# Reshaping an antibody interface against a DUF1330 protein

The target is a DUF1330 domain-containing protein from Roseobacteraceae: MTAFVIFQEDIHDPIAFETYKNMSPASIKKYGGQFVVRGGQIDVLEGDFAHERVVVIAFPDRSAAHGWYNSVDYAEAKDLRKSISSGAAIVVATLS

The starting antibody Fv, with heavy (H:) and light (L:) chains each numbered sequentially: VH: QVQLQQPGADLVRPGVSVKLSCKASGYTLTNVWMNWVKQRPGQGLEWIGMIKLRKGRSRLSQKFKDKATLTVDKSSSTAYMQLSSPTSEDSAVYYCARYHIDKHRFDYWGQGTLVTVSA VL: DIVLTQSPASLTVSLGQRATISCRASKSVILGGLNFLEWYQQKPGQPPKLLIYRASNLASGIPARFSGSGSRTDFTLTINPVEADDVATYYCQQIGEYPFTFGGGTKLEIK

The two are predicted to dock like this:
Amino acid sequence: MTAFVIFQEDIHDPIAFETYKNMSPASIKKYGGQFVVRGGQIDVLEGDFAHERVVVIAFPDRSAAHGWYNSVDYAEAKDLRKSISSGAAIVVATLS
Amino acid sequence: QVQLQQPGADLVRPGVSVKLSCKASGYTLTNVWMNWVKQRPGQGLEWIGMIKLRKGRSRLSQKFKDKATLTVDKSSSTAYMQLSSPTSEDSAVYYCARYHIDKHRFDYWGQGTLVTVSA
Amino acid sequence: DIVLTQSPASLTVSLGQRATISCRASKSVILGGLNFLEWYQQKPGQPPKLLIYRASNLASGIPARFSGSGSRTDFTLTINPVEADDVATYYCQQIGEYPFTFGGGTKLEIK
């Protein structure tokens, strides 16, 4: 069952975040992940949406998504991202 | 088309604070950092600081910590730089320049505002 | 602060020849495996115009006769062939460490 990891982010240091963006794809690919949205335009249709950047990554299943997020392969990039940005990260399963 | 609009000139008396504006027009993406750069006549370029256009988080060069204040009005997509207690050394052209994280570069510059601090 | 030293301070070349401009940093500008070194062209009365970002990437709309090379502390901007429109001052900038700093500039003239 395809699962999506969704990041909602506010970046505090744009130059350091460039290095994160260069680091993260390798581990994502290793776990079968694929970027679907990577910082695209956000149009708020209703309500308040406080975050400025959205990333959506498709994984083969929830196990792959959790495996990636908690992996040694992602750990250094994850620590950097968390030190220079704030926001939320969730895993969402598809209907089927 | 993104454009950064700055006033062409501002004549300033010594000691009277001045507030420079940089209005982003056209399509402006999120996660944009407006940078300010000083250039004295016949001299090189000097980075003053940056501010996140939609959130107001800023970073200043230590040299300008007590000289410049960066603010934004997110409803009008306008960044501001206030120069406190101007002296003749503050006479320069001041540029704003956009950095967008997903464009990987400083791709748009304003035309610059010439600030002249009269004697 | 990272000091960027450009050489030469001025350069005169013939149309169609190769121009080479050097930028040397007092400290490595690598952050996370990326070289944070930019090149700009500036003509009188105009803002700087980005030519090259992260040492070697050609900016949008810039002709391929501009190229950047180098790593860590030693960087080169090459213009080949030089055209009349290239008369300008060229600056390097590092953005790998705050505060961002610029080189002193290199003035290019055509003989």

All structures and effects here come from comparing computed models, and none is measured.

## The heavy-chain loops

What happens with phenylalanine in place of H:Arg54? Predicted binding is essentially unchanged, and the starting sequence remains the working design. The arginine rests against the target's Glu52 (target residues carry no prefix). The ring also covers Ala50 and His51, but H:Asn31 and H:Lys55 each lose a contact with Glu52, which may offset that.

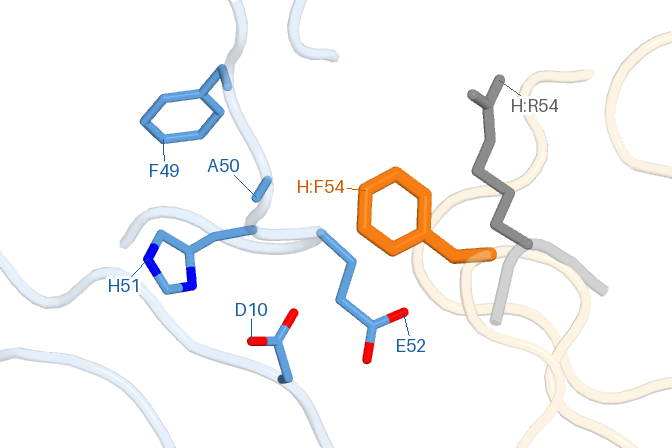
Phenylalanine replaces H:Arg54 near Ala50, His51 and Glu52, with the old side chain gray, the new one orange and the target blue. In every panel, a dashed line is a polar contact in that particular model; the text counts only contacts that most of the models share.

How about valine in place of H:Trp33, glutamine for H:Lys55, leucine for H:Ile101 and tryptophan for H:Asp102? This is a far poorer predicted binder, with no reliable placement on the target. The original tryptophan and isoleucine cover Ile11 and Pro14, while the lysine pairs with Asp10 and the aspartate with Lys21 and Arg53. Removing both charges could be costly, though no single swap can be blamed.

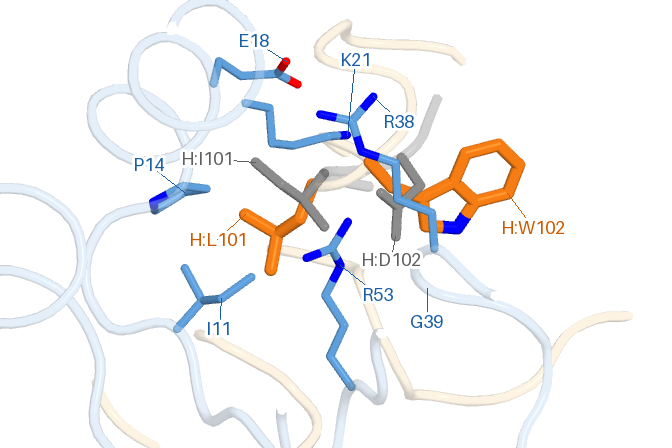
Leucine at H:101 and tryptophan at H:102, overlaid on the earlier pose near Ile11, Pro14, Lys21 and Arg53.

Does leucine in place of H:Arg59 matter? Predicted binding hardly moves, so the swap is left behind. The arginine only grazes Asp13, and leucine makes no lasting contact.

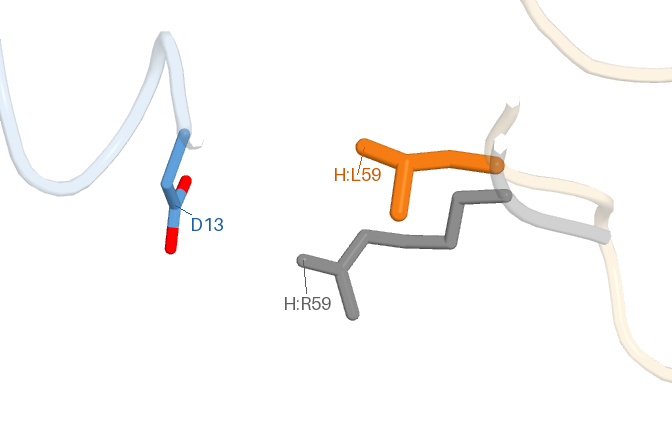
Leucine replaces H:Arg59 beside Asp13.

## CDR-L1 and the other loops

What does alanine in place of L:Leu34 do? Predicted binding stays level, and leucine stays. Alanine gives up the leucine's contacts with Thr19 and Asn22, suggesting that they contribute little.

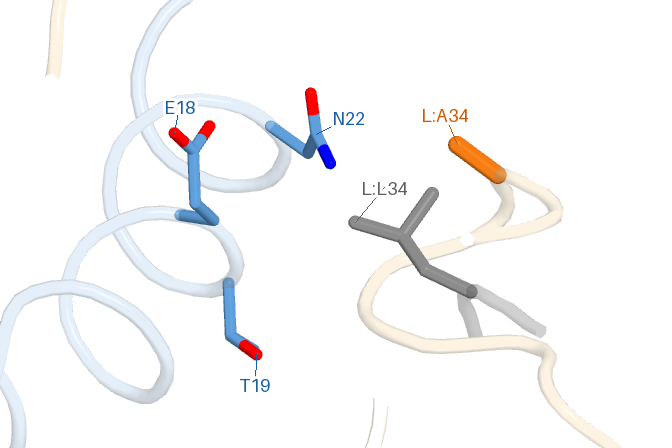
Alanine replaces L:Leu34 near Glu18, Thr19 and Asn22.

What about arginine in place of H:Lys52, with phenylalanine for H:Arg54, valine for H:Ile101 and phenylalanine for L:Leu34? The set is predicted to impair binding, and its pose is uncertain. The lysine had bonded to Ile11's backbone and paired with Glu52, and the isoleucine had touched Ile11, Pro14, Phe17 and Glu18. Phenylalanine at H:54 is neutral alone, so suspicion falls on the other swaps or their combination.

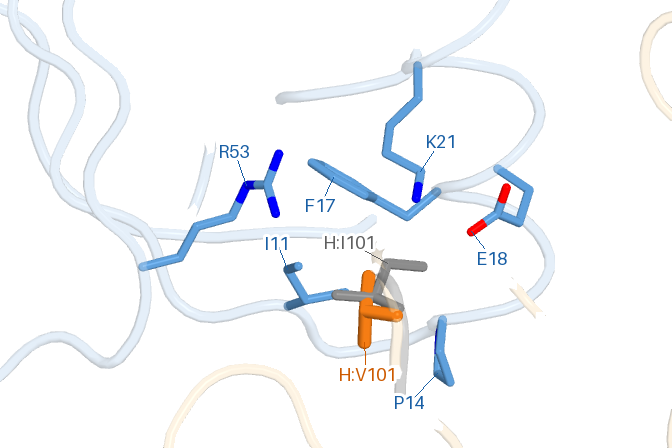
Valine replaces H:Ile101 among Ile11, Pro14, Phe17 and Glu18.

Next, what comes of tyrosine in place of H:Trp33, glutamate for H:Asp102, tyrosine for L:Ile95 and valine for L:Phe100? Predicted binding is weaker, again without a trustworthy pose. Both original light-chain residues lie against Ile15, and the tryptophan against Pro14. Resizing all three may spoil a hydrophobic fit, though the longer acid could also misplace its charge.

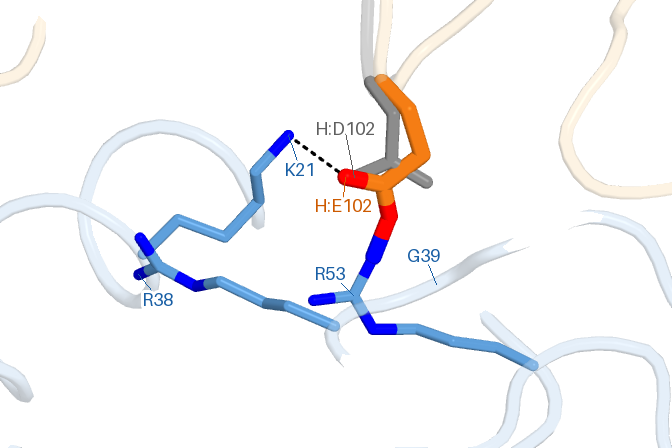
Glutamate replaces H:Asp102 near Lys21 and Arg53.

Does serine in place of L:Gly32 change anything? Predicted binding is about the same, and glycine remains. Serine reaches Thr19, which glycine only brushes, while neighbouring L:Leu31 loses touch with Ile15.

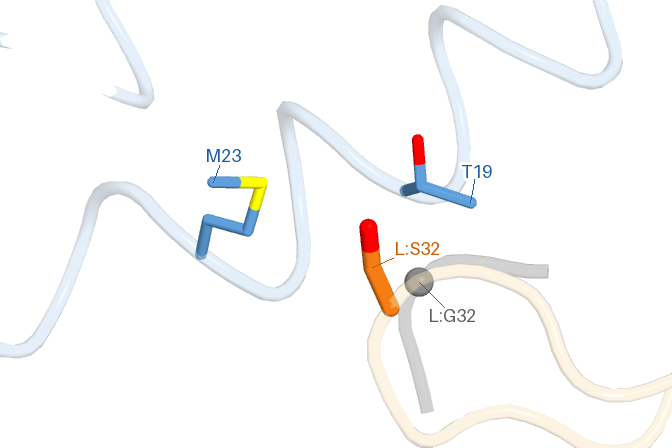
Serine replaces L:Gly32 near Thr19 and Met23.

What follows from glutamine in place of H:Tyr27, arginine for H:Asn31, and threonine for both H:Arg57 and L:Leu34? The variant is predicted to bind much more weakly and is set aside. The original residues contact Gln41, Glu52, His12 and Thr19, respectively. With no dependable pose, it is unclear which change matters.

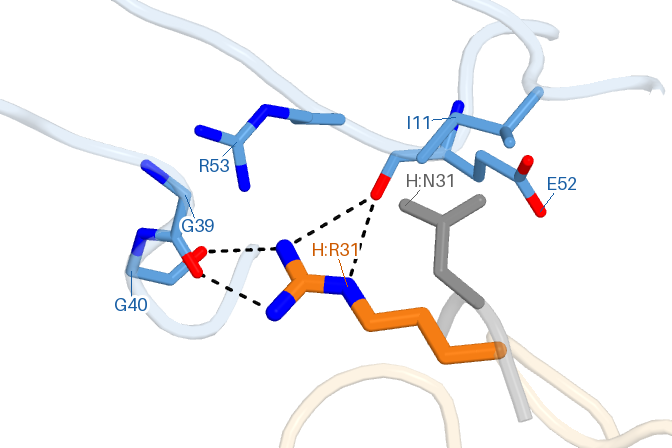
Arginine replaces H:Asn31 near Gly40, Glu52 and Arg53.

## Around Glu18 and Glu52

What is the effect of glycine in place of H:His104? Predicted binding is stronger, and this becomes the working design. Histidine hydrogen-bonds to Glu18, whereas glycine scarcely reaches it. L:Leu31 now meets Glu18, and H:Asp102 loses its salt bridge to Lys21. These contacts do not explain the gain, though glycine may relieve crowding or let the loop settle differently.

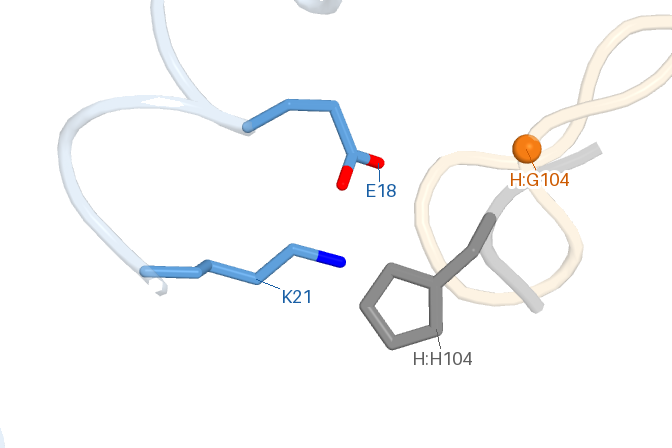
Glycine replaces H:His104 near Glu18 and Lys21.

How do arginine in place of H:Thr30, asparagine for H:Lys52, glutamine for L:Gly32 and tyrosine for L:Phe36 fare together? They are predicted to improve binding, and all four join the working design. Where threonine touched only Glu52, arginine also reaches Ile42 and bonds to the backbones of Phe49 and His51, a natural role for its hydrogen-bond donors. Glutamine settles against Asn22 and Met23. Tyrosine keeps the ring's contact with Glu18 and adds hydrogen bonds to Glu18 and Asn22. Asparagine gives up the lysine's bonds to Ile11 and Glu52. The credit belongs to the group.

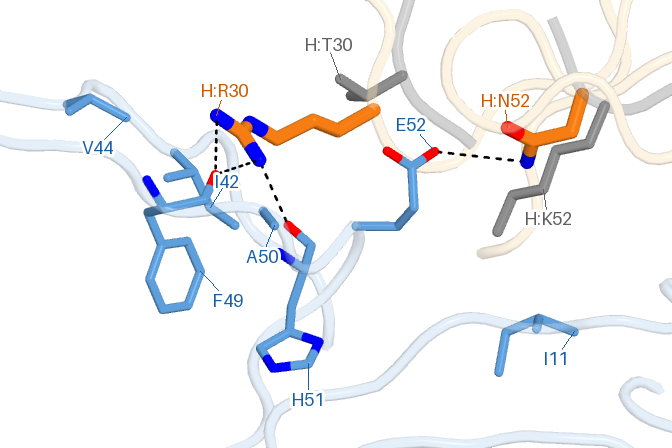
Arginine at H:30 and asparagine at H:52, near Ile11, Ile42, Phe49, His51 and Glu52.

## CDR-H1 and CDR-L3

What does arginine in place of H:Asn31 do alone? It leaves predicted binding much as it was and is not adopted. Arginine keeps the backbone bond to Glu52 and adds a hydrogen bond to Gly40's backbone, but H:Arg54 loses a salt bridge to Glu52, perhaps cancelling any benefit.

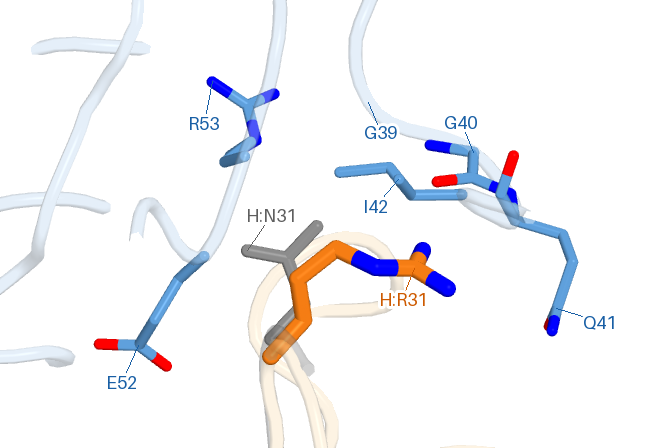
Arginine replaces H:Asn31 near Gly40, Glu52 and Arg53.

And arginine in place of L:Tyr98? This design is predicted to bind more weakly, so tyrosine stays. Tyrosine hydrogen-bonds to Asp13 and to Ile15's backbone while lying against Ile15. Arginine offers only a salt bridge to Asp13, and H:Arg59 loses its own bridge to that residue. The likely result is one charge pair traded for another, with the ring's packing gone.

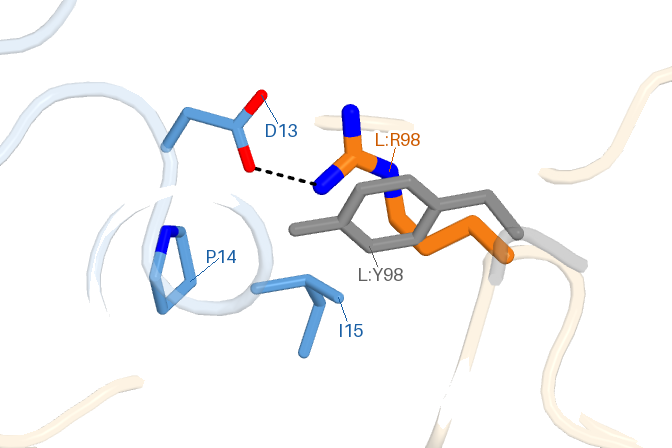
Arginine replaces L:Tyr98 beside Asp13, Pro14 and Ile15.

What if leucine goes in place of H:Tyr27, with serine for H:Leu29, threonine for H:Arg30 and histidine for L:Tyr36? Predicted binding is far weaker, and the set is dropped. The Gln41 contact disappears, threonine holds only Glu52's backbone, and histidine fails to reproduce the bonds to Glu18 and Asn22. That fits an important role for H:Arg30 and L:Tyr36, although serine might also unsettle the loop.

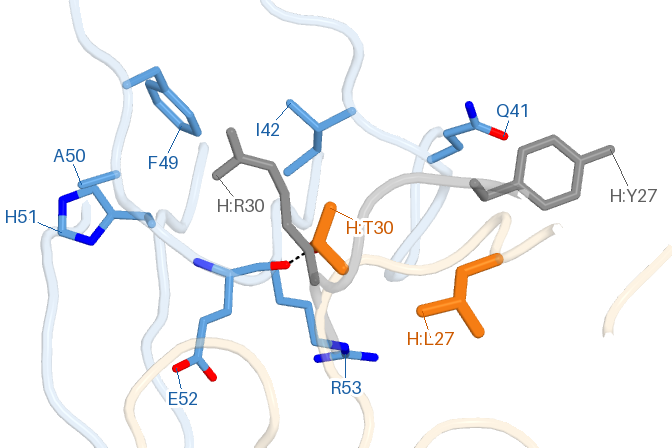
Threonine at H:30 and leucine at H:27, near Gln41, Ile42, Phe49, His51 and Glu52.

How does glycine in place of H:Asn31 fare? It makes a better predicted binder and enters the working design. The backbone bond to Glu52 survives, while the contact with Arg53 goes. H:Asp102 gains a hydrogen bond to Gly40's backbone, and H:Arg54 lets go of Glu52. Since asparagine and arginine perform alike here, the backbone probably does the work, and having no side chain may give neighbours room.

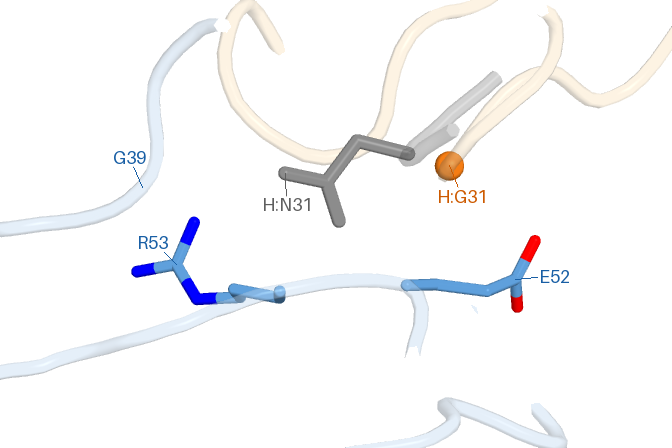
Glycine replaces H:Asn31 near Gly39, Glu52 and Arg53.

## Around Ile15, then CDR-H2

What results from phenylalanine in place of H:Gly31, aspartate for H:Tyr99, valine for L:Leu34 and lysine for L:Tyr98? Together they are predicted to impair binding severely, leaving no convincing pose. Both tyrosines had rested on Ile15, and H:Tyr99 on Pro14 too. Charges plausibly suit this greasy patch badly, but the step cannot separate that from the added bulk at H:31.

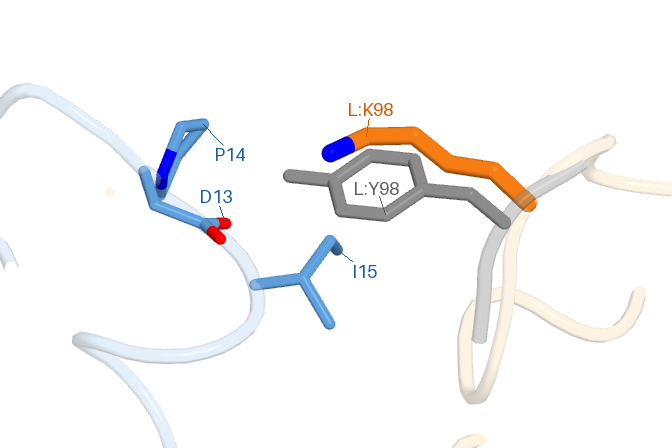
Lysine replaces L:Tyr98 near Asp13, Pro14 and Ile15.

Does leucine in place of L:Ile95 make a difference? Predicted binding holds steady, and isoleucine is retained. Both of these similar side chains only skim Ile15.

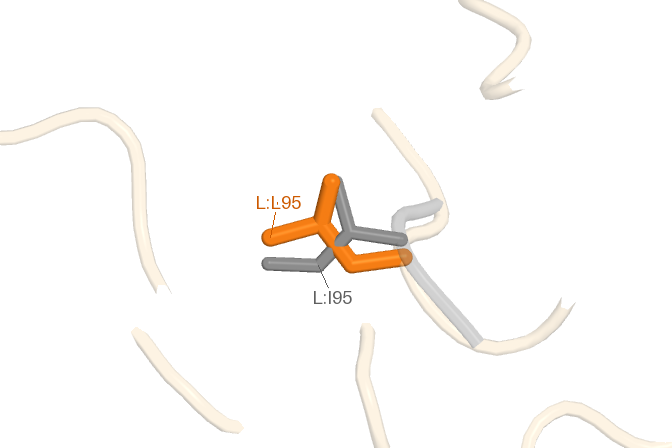
Leucine replaces L:Ile95, with no target residue close enough to be drawn.

What about alanine in place of L:Gly96? There is no clear change in predicted binding, so glycine stays. The added methyl group leaves contact with Ile15 just as faint.

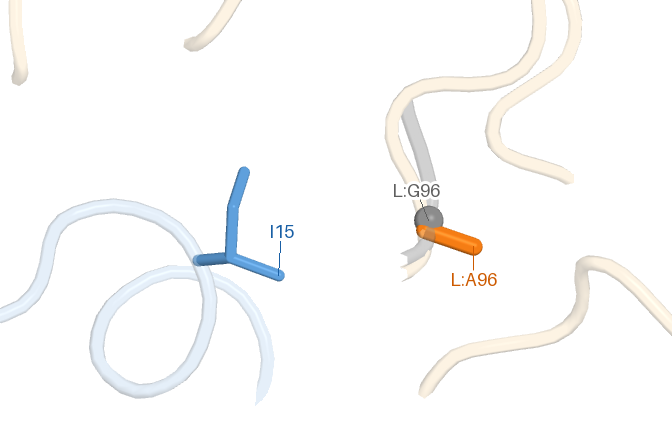
Alanine replaces L:Gly96 near Ile15.

What does serine in place of H:Arg54 bring? Predicted binding is unmoved, and the working design stands. Serine hydrogen-bonds to Glu52, which arginine by now hardly touches. As with phenylalanine earlier, an extra contact here earns nothing evident.

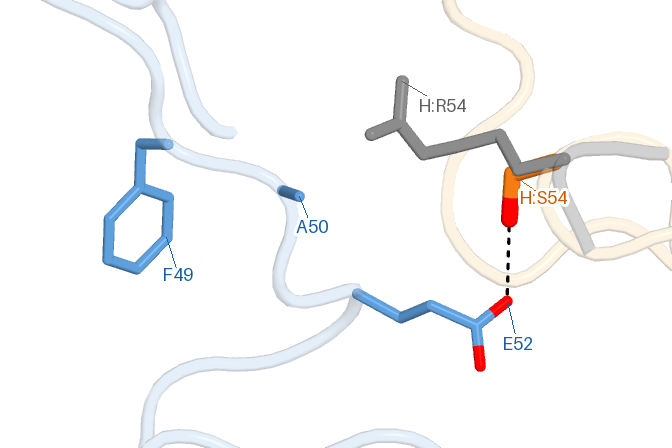
Serine replaces H:Arg54 near Phe49, Ala50 and Glu52.

## The interface as a whole

The best design carries H:Arg30, H:Gly31, H:Asn52, H:Gly104, L:Gln32 and L:Tyr36. It is predicted to bind far more tightly than the start, with a confidently modelled interface.

Its sequence is: VH: QVQLQQPGADLVRPGVSVKLSCKASGYTLRGVWMNWVKQRPGQGLEWIGMINLRKGRSRLSQKFKDKATLTVDKSSSTAYMQLSSPTSEDSAVYYCARYHIDKGRFDYWGQGTLVTVSA VL: DIVLTQSPASLTVSLGQRATISCRASKSVILQGLNYLEWYQQKPGQPPKLLIYRASNLASGIPARFSGSGSRTDFTLTINPVEADDVATYYCQQIGEYPFTFGGGTKLEIK

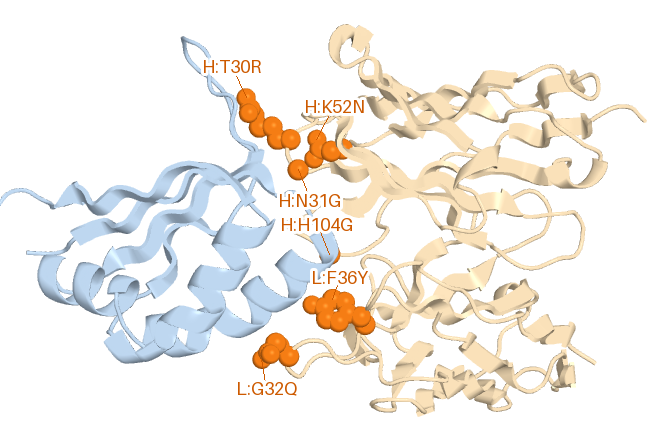
The final complex, with the target pale blue, the binder pale orange and side chains that differ from the start as orange spheres.

The predictions favor aromatic and hydrophobic cover for Pro14 and Ile15, supplied by H:Trp33, H:Met50, H:Tyr99, L:Tyr98 and L:Phe100, with H:Ile101 on nearby Ile11. Of these, only L:Tyr98 is tested alone, and it is preferred to arginine. Around this patch, the model keeps complementary charges: H:Lys55 with Asp10, H:Arg59 with Asp13 and H:Asp102 with Arg53.

The favored designs also place a long hydrogen-bond donor at H:30 for the Phe49 and His51 backbones, and polar groups at L:32 and L:36 along the helix bearing Glu18 and Asn22, though support for these comes only from grouped swaps. Glycine at H:31 and at H:104 each helps on its own, while H:54 tolerates very different side chains.

The predictions argue against putting charges in place of the rings over Ile15, changing several established contacts at once, and assuming that an extra hydrogen bond means tighter binding.